# Fitting an antibody to a LysR family regulatory protein

A surface that mixes charged and nonpolar side chains poses an awkward problem: a binder must cover the greasy patches while replacing the water it strips from nearby charges. The site considered here, formed by helices, strands and loops of a LysR family regulatory protein from Enterobacteriaceae, presented that problem to a series of antibody Fv variants. All structures and effects on binding were computed rather than measured.

Target sequence: MDIRTLRYFVEVVRQQSFTRAAEKLFVTQPTISKMLKNLEDELNCTLLIRDGRKLLLTDTGRVVFERGLAILAEFRQLEAELSDINHLNKGVLRLGIPRWSAC

Starting design: VH: QVQLVQSGAEVKKPGASVKVSCKAFGYTSLYYEDHWVRQAPGQGLEWVGWINYRGDYTRYAQKFQGRVTMTRDTSISTAYMELSRLRSDDTAVYYCAREEFTTDEATVSWGQGTMVTVSS VL: DIQMTQSPSSVSASVGDRVTIACQASQYINNNLNWYQQRPGKAPQLLIYAASKLQSGVPSRFSGSGSGTDFTLTINSLQPEDFATYYCQQDDSTPLTFGGGTKLEIK

In silico complex, binder last:
């Protein structure tokens, strides 16, 4: 289970559609379908079921969705903080000394 | 080009059980779910139930609750419907209908049907 | 459970006629409505899904319309192969339910 797998799962739930999620993520629908099956096989549980045309979260699917949202938000924050540090470091490095370095 | 082949016709007495199979050929996806639909002679279509693509979730129409069990064996691409405590009004053609779980487009395929006759 | 009421139960028509079949859901189902054609002794075949989208290989003389609770199947310029029984079916939620059918017969 990794960040990309969680992004795919969360987007399918948000879009209520494998096809629209694939379009939004710039991947193919078979790619998302395979990632979902691999995630469910790794966890040995079903995360999504259909009730007619509706996609429903199972109890475990709700946990993965809610925790997945939190994990993805932290990952985006990490990327933003590293980008800010790198921007500051590039300016300071052109002057010869980093003002602030965290990586 | 999915082809669904169902098991042969069955004649049963009231009180017995029947198990109908539905095997897919030419289908390589692991992301399909199965519906079962029946049709009594000269009558309309009636949904019996459904099983999800992992085989761990089912839903049955209320009139069949407690009498029907749906299962899957994904290793041989086969779905099963077992109906117990048969009565004469269970006489019908039973169809399996298979649909991709992970697509929004209509991808339903139908088996040829299995005639189940319940008579004393 | 969502009840599907289909009318008429039968229609007599001639080749070249226009036929309209109505289907009403007992509650709001958005566009989650399918139309099936069934010839005698055969499995049903999907004609239209999502109320108005033609299944691949279905002639353009078939069209579907409606949303919410009221839906219509229209066949323009009937052909000999169109004489069959037609069913509407909702897939908004399980249990999936069918209309009672409309038998289309040659006049």

Numbering runs sequentially along each chain, without an antibody scheme, and VH and VL mark the binder's heavy and light chains. Each mutant was built on and compared with the working design, the best up to that point.

## CDR-H3 and its neighbors

The first mutant was VH F101Y/T103Y. VH F101 lay against target F18, L48, I49, R50 and L55, with a backbone hydrogen bond to R50, while VH T103 grazed target Q29, R50 and R53. The pair was expected to hurt severely. No reliable complex emerged, so contacts could not explain the loss, though added bulk may have crowded the loop.

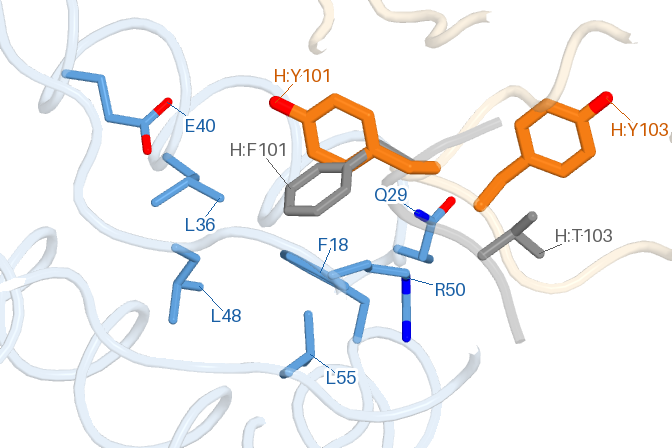
VH F101Y/T103Y is overlaid on the working design's pose near target F18, Q29 and R50, with old side chains gray, new ones orange and target residues blue. Dashes in these pictures mark polar contacts in a single prediction; some don't hold up in repeat predictions, and the text doesn't count them.

VH N52S/F101M replaced the same phenylalanine, along with an asparagine that brushed target T46 and I49. This mutant was expected to be a weaker binder. It docked differently, with VH M101 against target R76 and VH S52 just reaching target Q77. A flexible methionine may have anchored the loop less well than a ring.

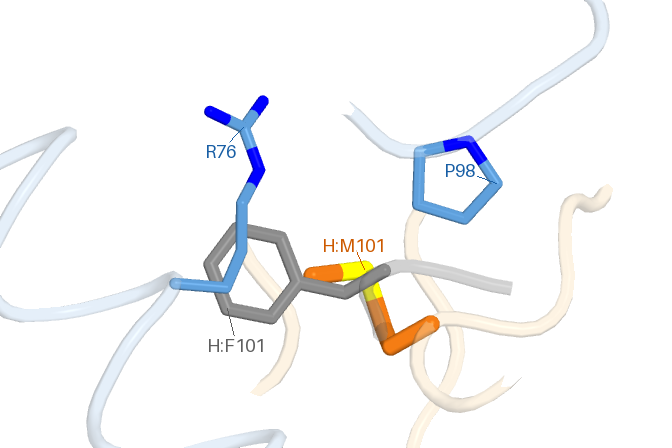
VH F101M is shown in the mutant's pose with target R76 and P98.

VH Y53F/F101I put a branched side chain at 101 and removed the VH Y53 hydroxyl, a hydrogen-bonding partner of target E40. Weaker binding was again expected. The antibody shifted, setting VH F53 on target A73 and E74, and VH I101 on target A73 and R76. Losing either the hydroxyl or the ring at 101 could have been responsible.

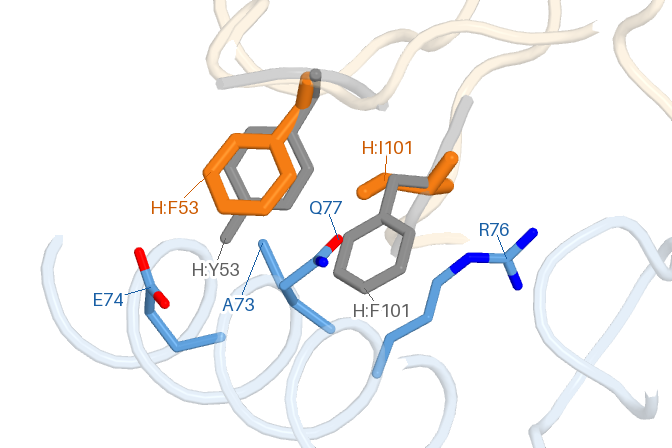
VH Y53F/F101I is shown in the mutant's pose with target A73, E74 and R76.

In VH D104L/VL S93R, the original aspartate had hydrogen-bonded to target S17 and formed a salt bridge with target R50, and the serine had skimmed target D51, G52 and K54. The mutations were expected to hurt. In an altered pose, VH L104 met target E11, K24 and L25, while VL R93 touched target N89 near the like charge of K90. Leucine's inability to make the aspartate's polar bonds probably contributed.

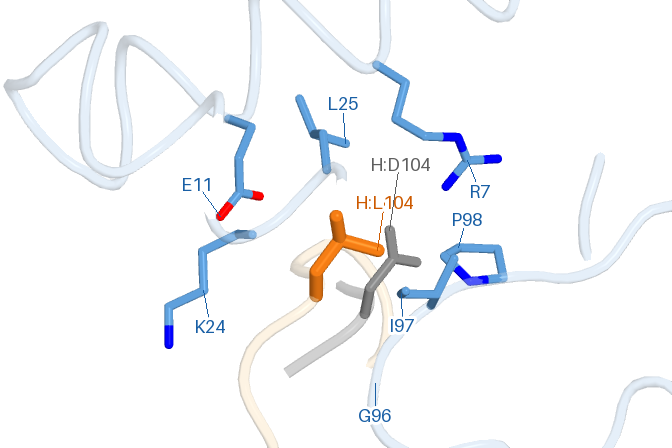
VH D104L is shown in the mutant's pose with target E11, K24 and L25.

VH Y57W/R59M changed a tyrosine resting on target T46, I49 and T58 and an arginine paired with target D51. The result was expected to bind more weakly. Both positions moved elsewhere, VH W57 onto target E81, D84 and I85, and VH M59 onto target A80, D84 and L93. The larger ring or the missing charge may have disfavored the original site.

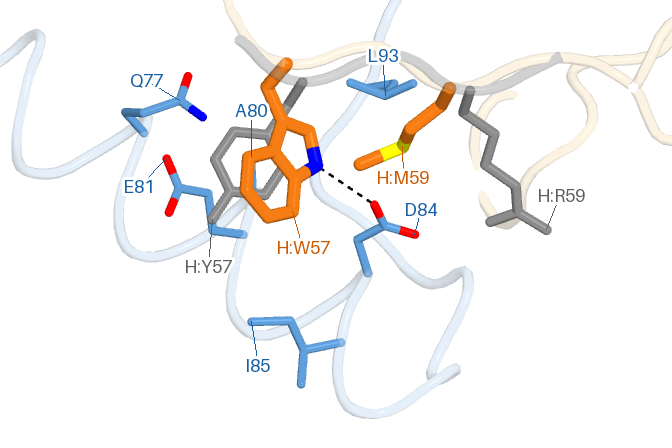
VH Y57W/R59M is shown in the mutant's pose with target A80, E81, D84 and I85.

Next came VH T102P/T103S. VH T102 had touched target F18 and hydrogen-bonded to target Q29 and S33, whereas VH T103 made only glancing contacts. The pair was expected to help and entered the working design. VH P102 sat against target F18 and S33, and VH S103 grazed target Q29. VH E99 gained a salt bridge to target R50 and VH D104 a hydrogen bond to target T19, although VH F101 lost its backbone bond to target R50. The loop may have settled more favorably overall, but neither mutation could be credited alone.

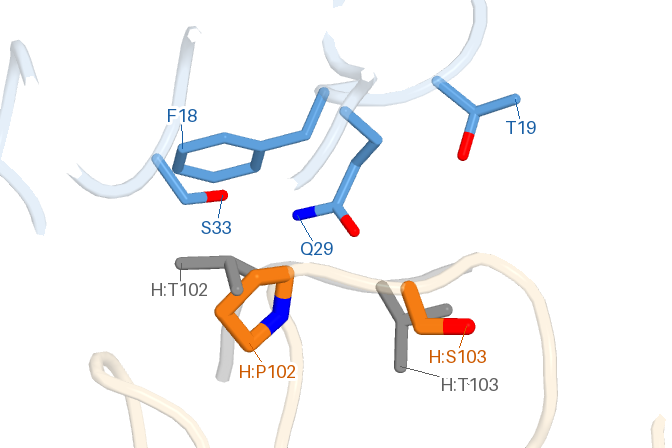
VH T102P/T103S appears beside target F18, T19, Q29 and S33.

## Contacts around the target's charged turn

VH R59T/VL N32I altered an arginine that now leaned on target D51 and an asparagine that lay against target R53. This mutant was expected to be a much weaker binder. It gave no dependable pose, leaving the cause uncertain, though both mutations reduced polarity beside charged target residues.

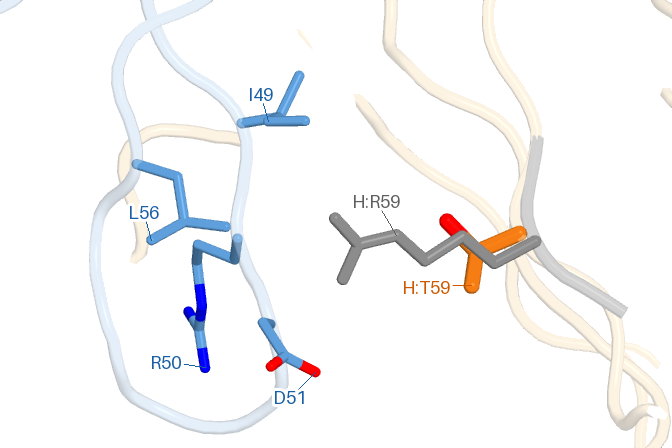
VH R59T is overlaid on the working design's pose near target I49, R50 and D51.

The single mutation VH S103H enlarged a residue that scarcely reached target Q29. It was expected to hurt. The histidine pressed against Q29 and made a backbone hydrogen bond to target R53, but VH E99 lost its salt bridge to R53, and VH F101 left target F18. Despite new hydrogen bonds from CDR-H2, bulk here seemed to displace more useful contacts.

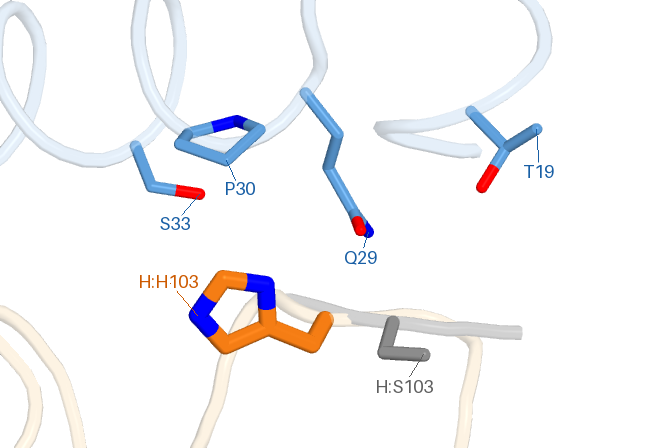
VH S103H appears beside target T19, Q29, P30 and S33.

VL D91W replaced an aspartate that nestled against target R53 and shared a backbone-to-backbone hydrogen bond with it. Far weaker binding was expected, and no credible complex was obtained. A large, neutral indole plausibly suited the space beside this arginine less well than a small acid.

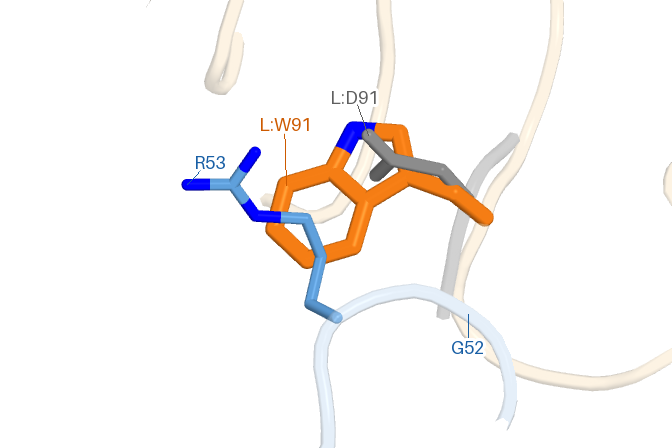
VL D91W is overlaid on the working design's pose near target G52 and R53.

VH Y53H/VL D91Y changed that aspartate together with the tyrosine that contacted target K37 and hydrogen-bonded to target E40. The combination was expected to hurt greatly. Its pose was too uncertain to interpret, but the outcome was consistent with poor tolerance of rings at VL 91. The histidine's share remained unknown.

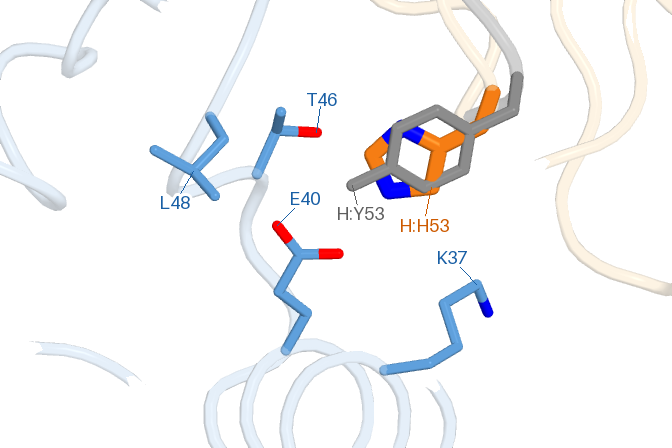
VH Y53H is overlaid on the working design's pose near target K37 and E40.

VH E33Q neutralized a glutamate lying against target R50. The mutant was expected to be a stronger binder and became the working design. Glutamine kept the contact and added a hydrogen bond to the R50 backbone, although VH E99 lost its salt bridge to that arginine and VH R59 its contact with target D51. An amide can donate hydrogen bonds and is easier to bury than a carboxylate, which may explain the gain.

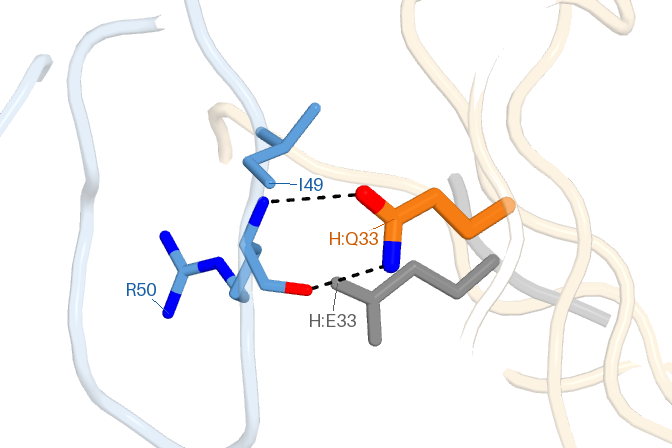
VH E33Q appears beside target I49 and R50.

## CDR-H2 and the adjoining loops

In VH R54T/VL T94P, the arginine had formed a salt bridge with target D41, hydrogen-bonded to target N44 and touched target C45 and T46. VL T94 had hydrogen-bonded to target D51. Together the mutations were expected to hurt. VH T54 only brushed target T46, and VL P94 touched target D51 without bonding to it. Giving up polar contacts in both places probably accounted for the decline.

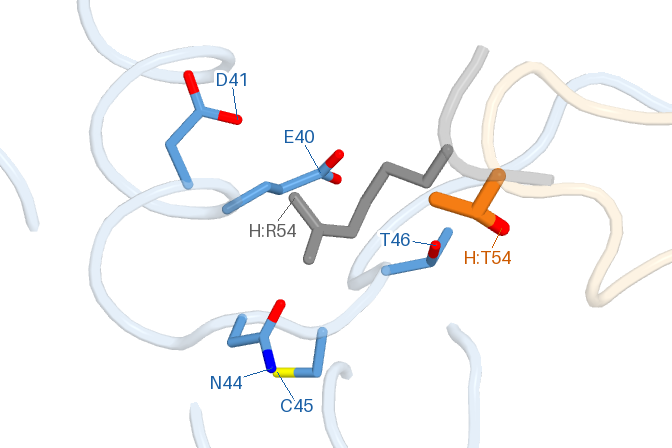
VH R54T appears beside target D41, N44, C45 and T46.

VH E99D/P102T shortened a glutamate that by now only skirted target R50 and R53. It also restored threonine in place of the proline, which had touched target F18 and S33 and made a backbone hydrogen bond to target Q29. This mutant was expected to bind more strongly and was carried forward. VH D99 formed a salt bridge with target R50, VH T102 met target F18 and Q29 with a backbone bond to T19, and VH D104 paired with target R20. Better charge pairing was a likely reason. Because both directions of the exchange at VH 102 occurred in favorable pairs, neither residue was clearly superior.

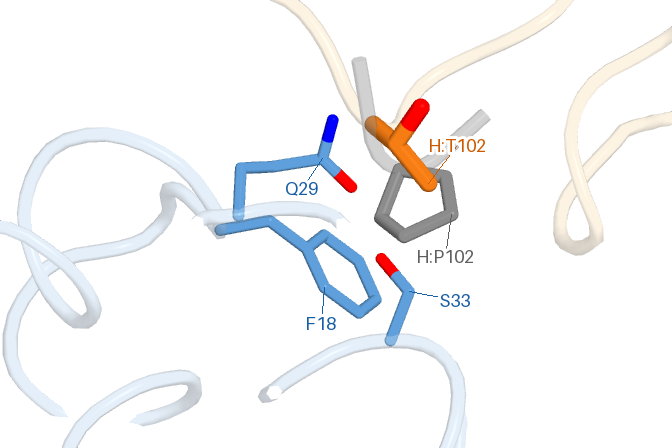
VH P102T appears beside target F18, Q29 and S33.

VH R54N/F101Y replaced an arginine that bonded to target D41 and N44 but stood near the like charge of target K37, and a phenylalanine seated on target F18, R50 and L55. Binding was expected to stay about the same, so the working design was retained. VH Y101 kept those ring contacts, and VH N54 hydrogen-bonded to target T46. Relief of repulsion may have offset the lost salt bridge. Tyrosine's fit here also cast suspicion on VH T103Y in the first mutant, although the backgrounds differed.

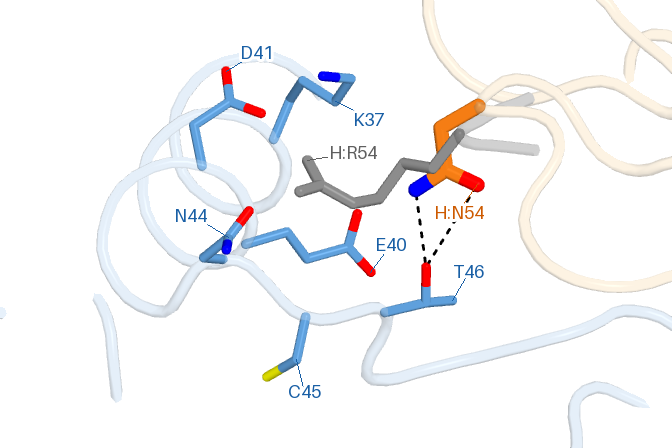
VH R54N appears beside target K37, D41, N44 and T46.

VH N52F/VL D92E changed an asparagine hydrogen-bonded to target T46 and an aspartate at the fringe of target D51 and G52. The pair was expected to hurt. VH F52 lay across target T46, L48 and I49, while VL E92 remained peripheral. VH Y53 lost its packing against target E40, and VL T94 its backbone bond to target D51. The added nonpolar contact apparently did not repay these losses.

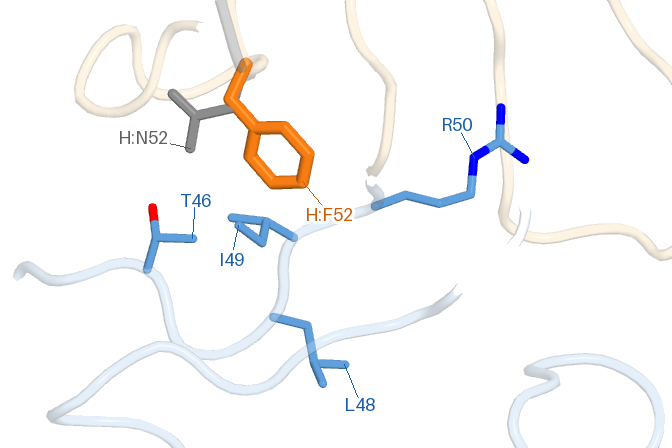
VH N52F appears beside target T46, L48, I49 and R50.

## The interface as a whole

The best design carried VH E33Q/E99D/T103S and was expected to be a much stronger binder than the start.

Final design: VH: QVQLVQSGAEVKKPGASVKVSCKAFGYTSLYYQDHWVRQAPGQGLEWVGWINYRGDYTRYAQKFQGRVTMTRDTSISTAYMELSRLRSDDTAVYYCARDEFTSDEATVSWGQGTMVTVSS VL: DIQMTQSPSSVSASVGDRVTIACQASQYINNNLNWYQQRPGKAPQLLIYAASKLQSGVPSRFSGSGSGTDFTLTINSLQPEDFATYYCQQDDSTPLTFGGGTKLEIK

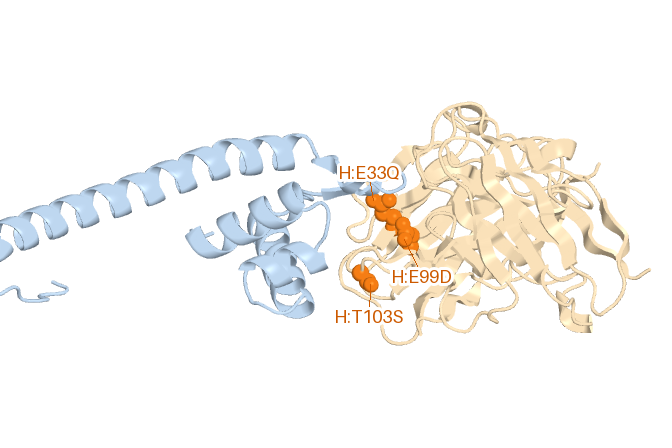
The final complex shows the target in pale blue and the binder in pale orange, with side chains that differ from the start as orange spheres.

The predictions favored an aromatic ring at VH 101, lying on target F18, R50 and L55, surrounded by well-matched polar groups. These included an amide at VH 33 for the target R50 backbone, aspartates at VH 99 and 104 for target R50 and R20, and a small acid at VL 91 beside target R53.

The favored design also kept VH N52 on target T46, VH Y31 and Y53 on target K37 and E40, VH Y57 on target I49, and VH R59 and VL T94 on target D51, though none of these was varied alone. The changes to avoid were bulky side chains at VH 103 or VL 91 and, on the less direct evidence of paired mutations, aliphatic replacements at VH 101 and nonpolar groups in place of established polar contacts.